User: The target is CheY, or a CheY-like receiver domain, from Erythrobacteraceae.

Target sequence: MTGRFKILIVEDEAFICMDLVDLFEDAGFETLEAFHAEEAFKIMADSRDGIDLLLTDINLGQGPDGWDVARKSRELLGELPIIFVSEDSQCDWEKQYISKSVMFAKPVQGKDLLEAVNAAIK

Starting binder: SRELDREIDRRIAEIRRMLAEEEPDLEELERRLEELYDLIRHSENKKAYRKIFQPMVDRYMELAEEEERRRGGGNQ

Here is the predicted structure of the unmutated complex.
């Protein structure tokens, strides 16, 4: 991969999503954004530019959740790094095993997310 | 599209007028800002619109913090 890294951000709260876009774009990444899982599915299916990393909340309101987004990304995009953000430090690991992933509990600082993204692109 | 950008421009103007009011309706302002971002993120000009949008959000946050202090009894 020789272009700028592209991050798919899946976050249902508009102001949080905007802050994440600003954070990563200021750091030199390209971003795609989705407010819910089905929008993320469409972006993954339609993207010919490639997606290098998935950042998703687990809780996305009504409908499929961040686990569903992660599983779809494995189906459509293959093995990419995934960062999960959860309301609760307790995870439903019985539901999922997702390789090349890390999880952060809310609240998470932007510097920690940047550090995780930078570690994942090595 | 041009049609989406025209709607974005209209909503920007409306929100700017609300932000200039002496006592803007903060709940309504928040809702309108959230809706505006949803439109902006679909625009081909989204980067330019985010530069316009950020100061509007910053001003809203200032107003919301001022209201919180007033209701908390610290600003009698």
């Amino acid at each position: 991969m020789t272009g700028r890294f592209k991050i798919l951000i899946v976050e249902d709260e508009a102001f949080i999503c905007m802050d994440l876009v600003d954070l990563f774009e200021d750091a030199g990444f390209e971003t795609l954004e989705a407010f819910h899982a089905e929008e993320a599915f469409k972006i993954m299916a339609d993207s010919r530019d490639g997606i290098d990393l998935l950042l998703t909340d687990i809780n996305l309101g009504q409908g499929p959740d961040g686990w569903d987004v992660a599983r779809k990304s494995r189906e459509l995009l293959g093995e990419l790094p995934i960062i999960f953000v959860s309301e609760d430090s307790q995870c439903d690991w019985e539901k999922q095993y997702i390789s090349k992933s890390v999880m952060f509990a809310k609240p998470v600082q932007g510097k920690d997310l940047l550090e995780a993204v930078n570690a994942a692109i090595k | 599209s041009r049609e989406l950008d025209r709607e974005i421009d209209r909503r920007i103007a409306e929100i700017r007028r609300m932000l200039a009011e002496e006592e803007p309706d903060l709940e309504e302002l928040e809702r309108r800002l959230e809706e505006l971002y949803d439109l902006i993120r679909h625009s081909e000009n989204k980067k330019a619109y985010r530069k316009i949008f950020q100061p509007m959000v910053d001003r809203y946050m200032e107003l919301a913090e001022e209201e919180e202090r007033r209701r908390g009894g610290g600003n009698q």

All structures and binding effects here are computed predictions, not experimental findings.

The first variant swaps binder phenylalanine 53 to alanine. Its ring rests on the target's Met18. Is a gain, loss or no change predicted?

Reply: A loss, and the model cannot place the binder reliably. At this stage, the ring probably supplies hydrophobic contact that a methyl group cannot replace. The starting binder remains the working design.

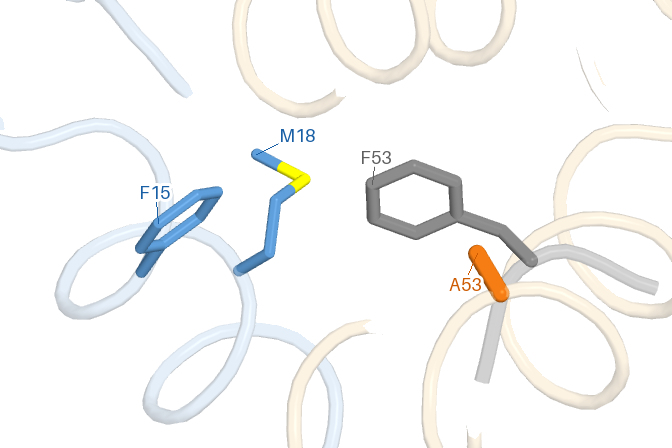
Phenylalanine 53 to alanine near Phe15 and Met18, with the old side chain gray, the new one orange and target residues blue. Here and below, any dashes link polar atoms that lie close in one sampled model; some don't hold up in repeat predictions, and the text doesn't count them.

User: Binder Glu30 grazes the target's Phe15. With glutamate 30 to lysine, is predicted binding stronger or weaker?

Reply: Stronger, so this becomes the working design. Lys30 also only brushes Phe15, but binder Tyr60 now packs against that ring. A positive charge may suit this acidic target better, though no new salt bridge appears.

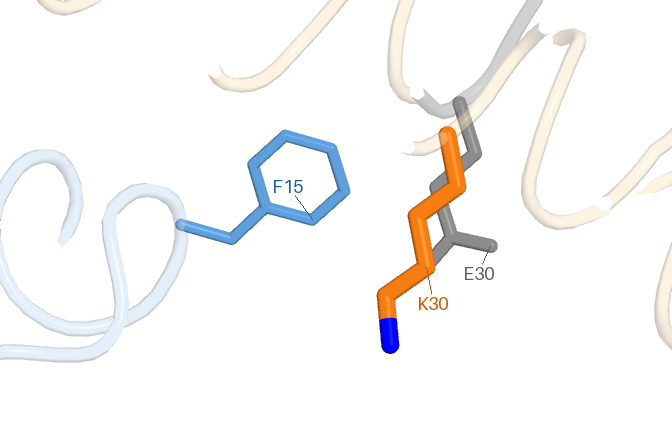
Glutamate 30 to lysine beside the target's Phe15.

User: Next come glutamate 34 to lysine, lysine 46 to proline and phenylalanine 53 to asparagine together. On the target, the old glutamate touches Ala14 and Phe15 near the like-charged Glu13, the lysine grazes Glu33, and the phenylalanine meets Met18. True or false: predicted binding falls below the working design's.

Reply: True, far below, with no dependable binding position. Proline might disturb the binder's third helix and asparagine gives up a hydrophobic ring, but no swap can be singled out.

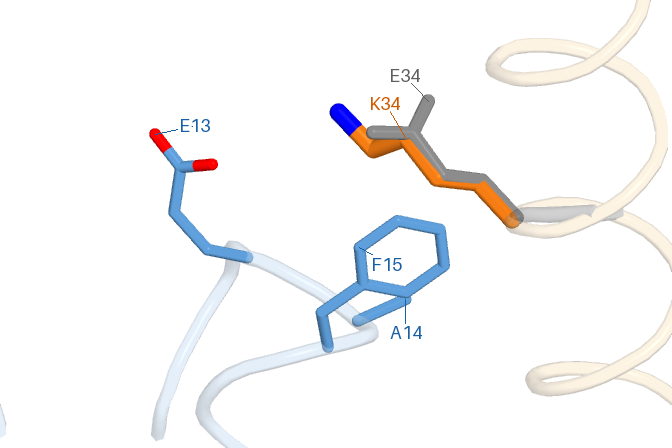
Glutamate 34 to lysine, overlaid on the earlier design's pose, with target Glu13, Ala14 and Phe15.

User: What about glutamate 34 to methionine alone, at that spot against the target's Ala14 and Phe15? Is it a stronger or weaker binder in the model?

Reply: Weaker. Methionine keeps both contacts, but binder Arg41 loses a hydrogen bond to the backbone of target Glu33. Removing the like charge near target Glu13 is apparently not enough; the glutamate may help position its helix.

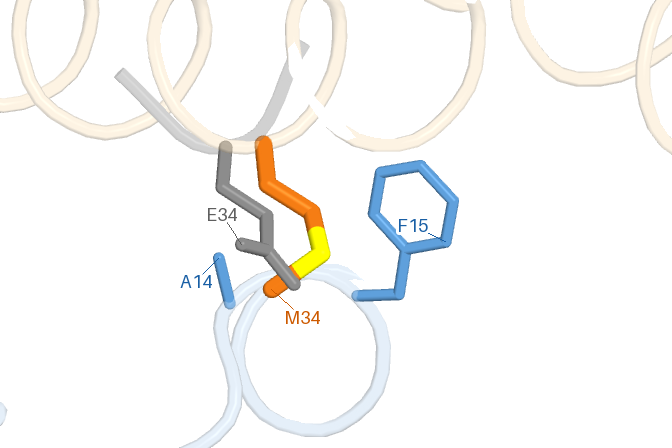
Glutamate 34 to methionine with target Ala14 and Phe15.

User: Binder Asp38 lies against the target's Phe35. True or false: aspartate 38 to leucine is predicted to bind less tightly.

Reply: True, by a wide margin, and the docking becomes uncertain. Leucine might seem a natural partner for an aromatic ring, but its bulk may not fit, or the aspartate may be needed to steady nearby binder Arg41.

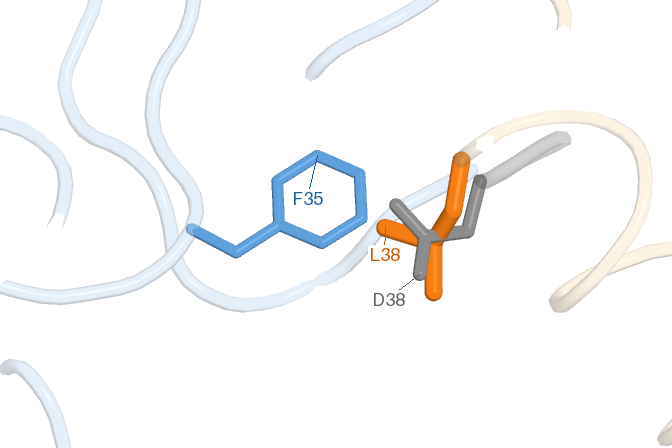
Aspartate 38 to leucine beside target Phe35.

User: Back to binder Glu34, touching target Ala14 and Phe15 near Glu13. Does the model give a gain, loss or no change for glutamate 34 to arginine?

Reply: A large loss, with no convincing complex. Charge pairing with the target's Glu13 would suggest otherwise, yet methionine, arginine and the lysine-containing variant all fall short. Longer side chains may fit poorly here.

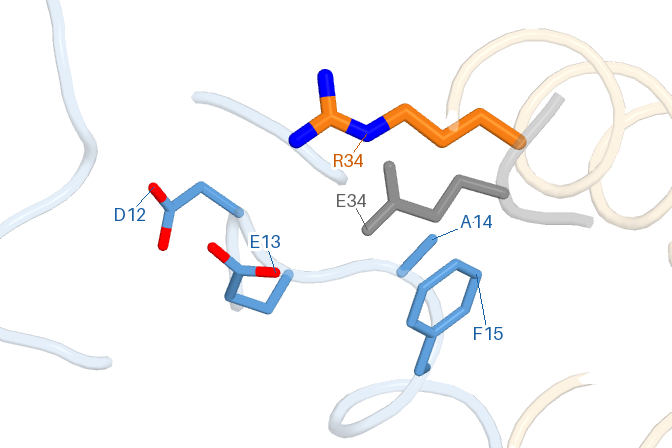
Glutamate 34 to arginine with target Asp12, Glu13, Ala14 and Phe15.

User: Now take glutamate 27 to arginine, glutamine 54 to arginine and methionine 61 to phenylalanine. The glutamate has no lasting target contact, the glutamine skims target Met18 and Asp22, and the methionine touches target Phe15. Is predicted binding stronger or weaker?

Reply: Stronger, and all three enter the working design. Arg54 forms a salt bridge with target Asp22, Phe61 sits against Phe15, and Arg27 still makes no steady contact. Binder Arg50 also picks up contact with target Val21. The charge pair and aromatic packing are plausible contributors, but their shares are unknown.

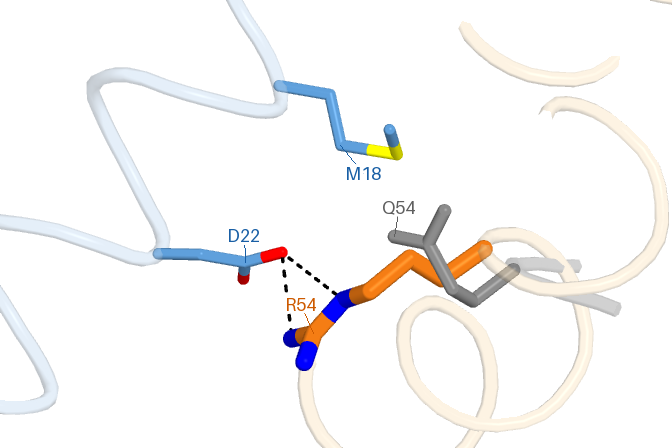
Glutamine 54 to arginine with target Met18 and Asp22.

User: Binder Arg50 lies on target Met18 and Val21 and forms salt bridges with Asp22 and Glu25. True or false: with arginine 50 to methionine, the modelled binder no longer binds as well.

Reply: False; it does about as well, and the working design keeps arginine. Methionine retains only the Met18 contact. Hydrophobic packing may offset the lost salt bridges, which can be worth little when exposed to water.

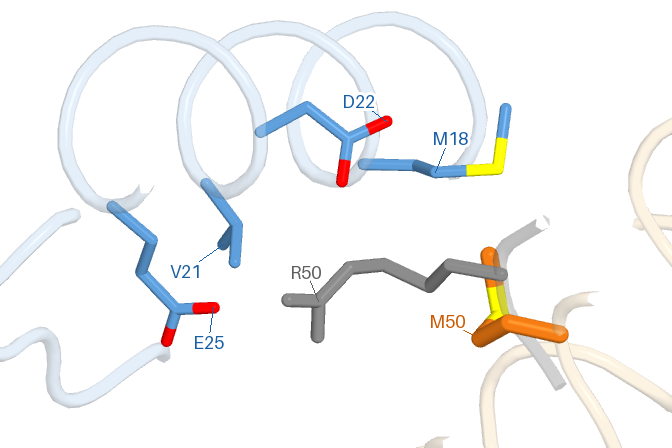
Arginine 50 to methionine with target Met18, Val21, Asp22 and Glu25.

User: Binder Arg41 stretches across target Glu33 and Phe35 to a salt bridge with Glu39. Is arginine 41 to histidine expected to be a stronger or weaker binder?

Reply: Much weaker. Histidine still touches Glu33 and Phe35, but offers Glu39 a hydrogen bond in place of the salt bridge. Being shorter and mostly uncharged, it probably complements these glutamates poorly.

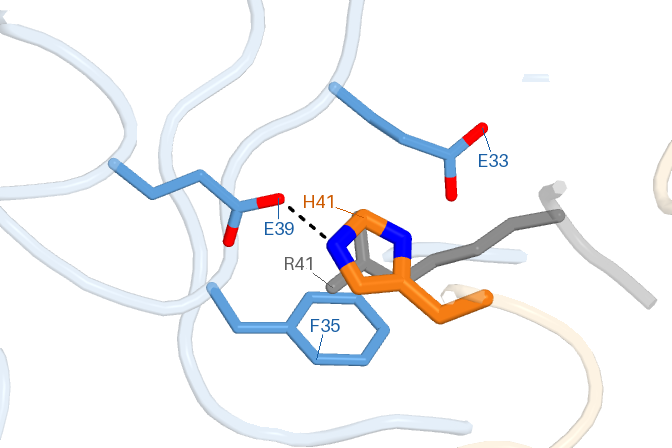
Arginine 41 to histidine with target Glu33, Phe35 and Glu39.

User: Return to binder Arg50, with its contacts to target Met18, Val21, Asp22 and Glu25. True or false: arginine 50 to glutamine binds less tightly in the prediction.

Reply: True. Glutamine manages only a glancing contact with Asp22. Since methionine is tolerated, the position seems to need either charge pairing or hydrophobic packing, and glutamine provides neither.

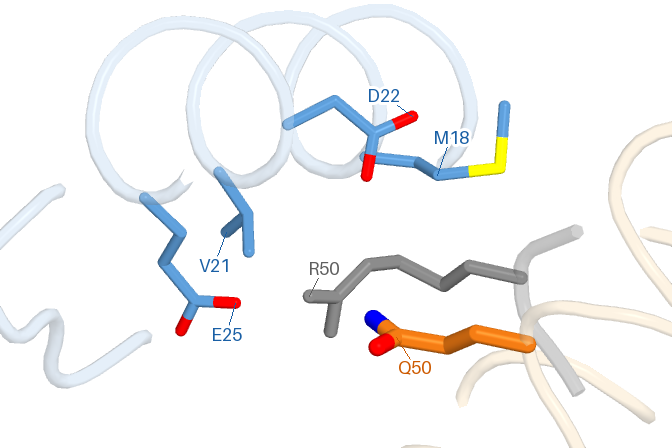
Arginine 50 to glutamine with target Met18, Val21, Asp22 and Glu25.

User: Binder Tyr37 nestles among target Ala14, Met18, Glu33 and Phe35, and hydrogen-bonds to Glu33. Is a gain, loss or no change expected from tyrosine 37 to phenylalanine?

Reply: A loss. The ring keeps Ala14, Met18 and Phe35 and adds Cys17, but both the packing and the hydrogen bond with Glu33 disappear. The hydroxyl likely anchors the ring at the polar edge of this hydrophobic patch.

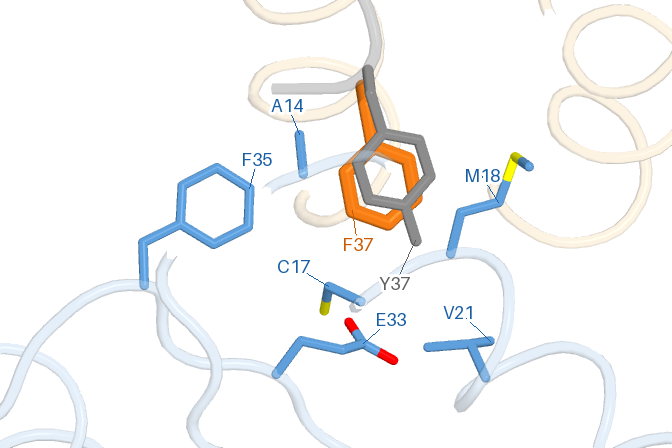
Tyrosine 37 to phenylalanine with target Ala14, Cys17, Met18, Val21, Glu33 and Phe35.

User: Consider arginine 41 to alanine, where the arginine meets target Glu33, Phe35 and Glu39. Pick the word for its computed binding: stronger or weaker?

Reply: Weaker, by a lot. Alanine touches only Phe35. Binder Tyr37 also stops packing against target Glu33, and binder Arg50 trades its salt bridge with target Asp22 for one with Glu33. As with histidine, the missing reach and charge probably matter.

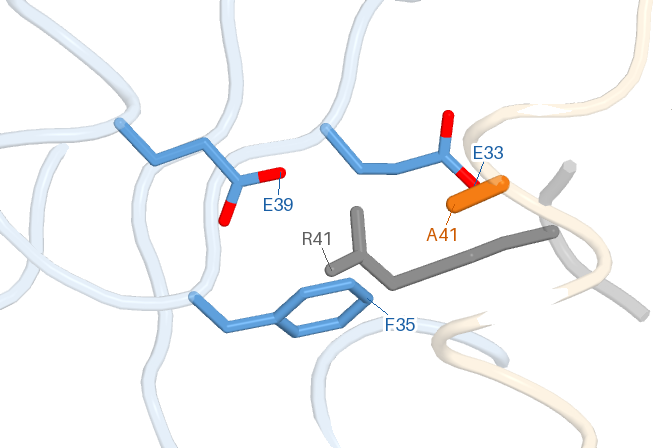
Arginine 41 to alanine with target Glu33, Phe35 and Glu39.

User: Another variant combines lysine 30 to methionine, tyrosine 37 to methionine and arginine 41 to isoleucine. The lysine touches target Phe15, the tyrosine spans Ala14, Met18, Glu33 and Phe35, and the arginine covers Glu33 and Phe35 and pairs with Glu39. True or false: it is predicted to bind less well than the working design.

Reply: True, far less well, and no trustworthy arrangement emerges. The effects cannot be separated, but these nonpolar replacements can form neither the hydrogen bond to target Glu33 nor the salt bridge to Glu39.

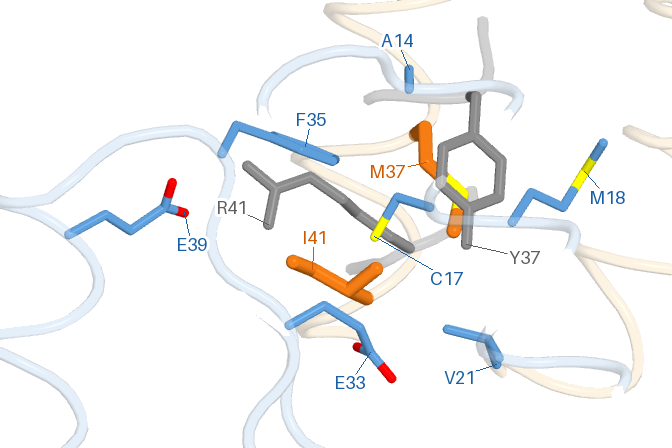
Tyrosine 37 to methionine and arginine 41 to isoleucine with target Ala14, Cys17, Met18, Val21, Glu33, Phe35 and Glu39.

User: In the current working design, binder Phe53 touches target Phe15 and Met18. Does phenylalanine 53 to alanine make a stronger or weaker predicted binder here?

Reply: Stronger, and it becomes the working design, although the same swap hurts the starting binder. Alanine hardly reaches Met18, so its contacts do not explain the gain. Perhaps, with Arg54 and Phe61 now engaging the same target helix, the ring crowds its neighbors.

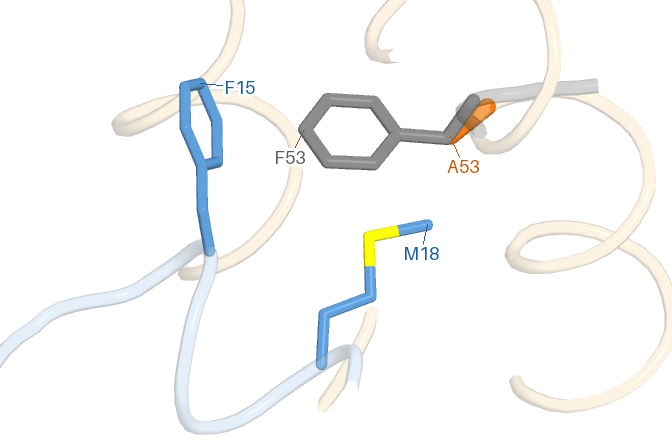
Phenylalanine 53 to alanine with target Phe15 and Met18.

User: Take leucine 33 to alanine, glutamate 34 to glutamine and arginine 54 to glycine. The leucine touches target Phe15, the glutamate Ala14 and Phe15, and the arginine lies on Met18 with salt bridges to Asp19 and Asp22. True or false: this variant binds less tightly in the model.

Reply: True, much less. Ala33 still meets target Phe15, and Gln34 shifts to touch Ala14 and Phe35, hydrogen-bonding to the Ala14 backbone. Gly54 makes no lasting contact. Binder Lys30 moves from target Phe15 to Glu13, binder Phe61 gains target Ile16, and binder Arg41 stops packing against target Glu33. Lost salt bridges and a helix loosened by glycine could contribute, but no swap is isolated.

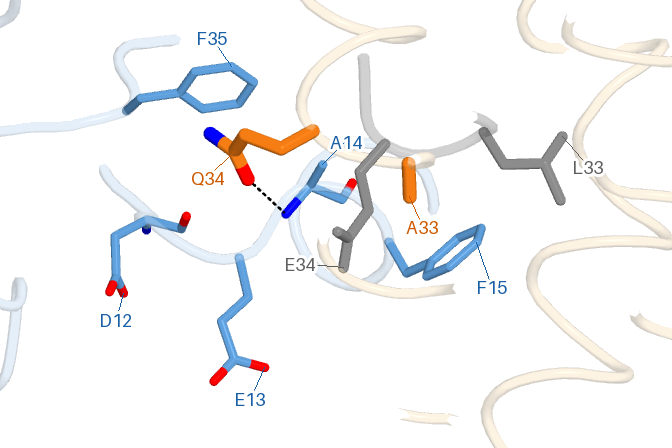
Glutamate 34 to glutamine and leucine 33 to alanine with target Asp12, Glu13, Ala14, Phe15 and Phe35.

User: Binder Tyr37 now contacts target Ala14, Cys17, Met18, Glu33 and Phe35, hydrogen-bonding to Glu33. Is tyrosine 37 to arginine a predicted gain, loss or no change?

Reply: A large loss, leaving the binder's placement in doubt. Arginine could in principle pair with Glu33, but a flexible, charged chain probably fills this largely hydrophobic site poorly.

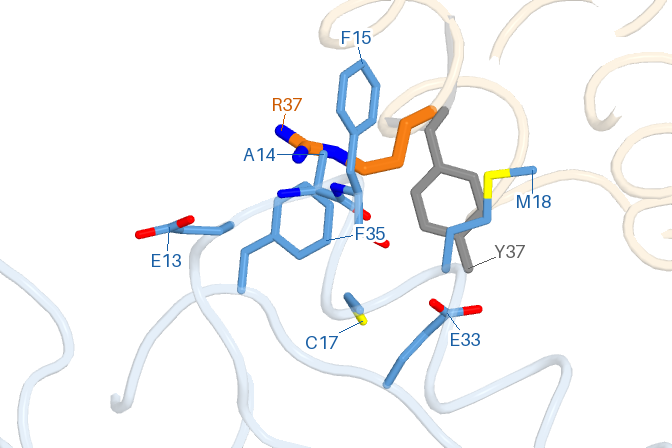
Tyrosine 37 to arginine, overlaid on the earlier design's pose, with target Glu13, Ala14, Phe15, Cys17, Met18, Glu33 and Phe35.

User: Which design comes out best, and what does this target want?

Reply: The best carries Arg27, Lys30, Ala53, Arg54 and Phe61. It is predicted to bind far better than the start, with a confidently modelled interface.

Its sequence: SRELDREIDRRIAEIRRMLAEEEPDLRELKRRLEELYDLIRHSENKKAYRKIARPMVDRYFELAEEEERRRGGGNQ

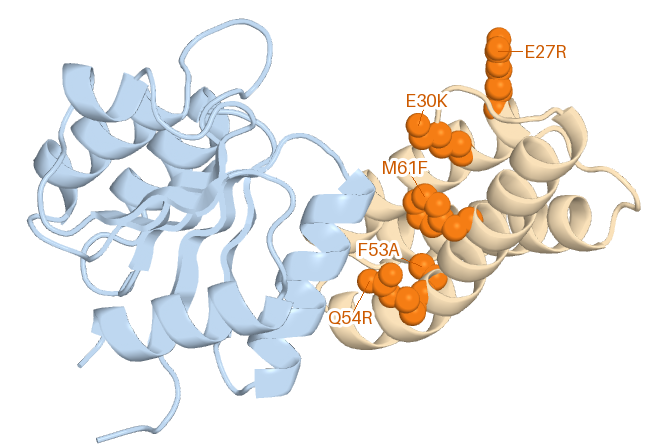
The final complex, target pale blue and binder pale orange, with side chains that differ from the start as orange spheres.

The predictions favor a core on the binder's second helix: Tyr37, with its ring against target Met18 and Phe35 and its hydroxyl on Glu33, and Arg41, reaching target Glu39. Glu34 and Asp38 beside them do better than every replacement tried.

Binder Lys30, Leu33, Val57, Tyr60 and Phe61 surround the target's Phe15 with rings and hydrocarbon chains. Arginines at binder positions 50 and 54 complement target Asp19, Asp22 and Glu25, though methionine also serves at 50. Alanine is favored at 53 only once the other retained swaps are present.

The predictions argue against shortening Arg41, replacing Tyr37, or putting glutamine at 50, leucine at 38 or a long side chain at 34. Even on this acidic target, positive charge appears to help only where the side chain fits.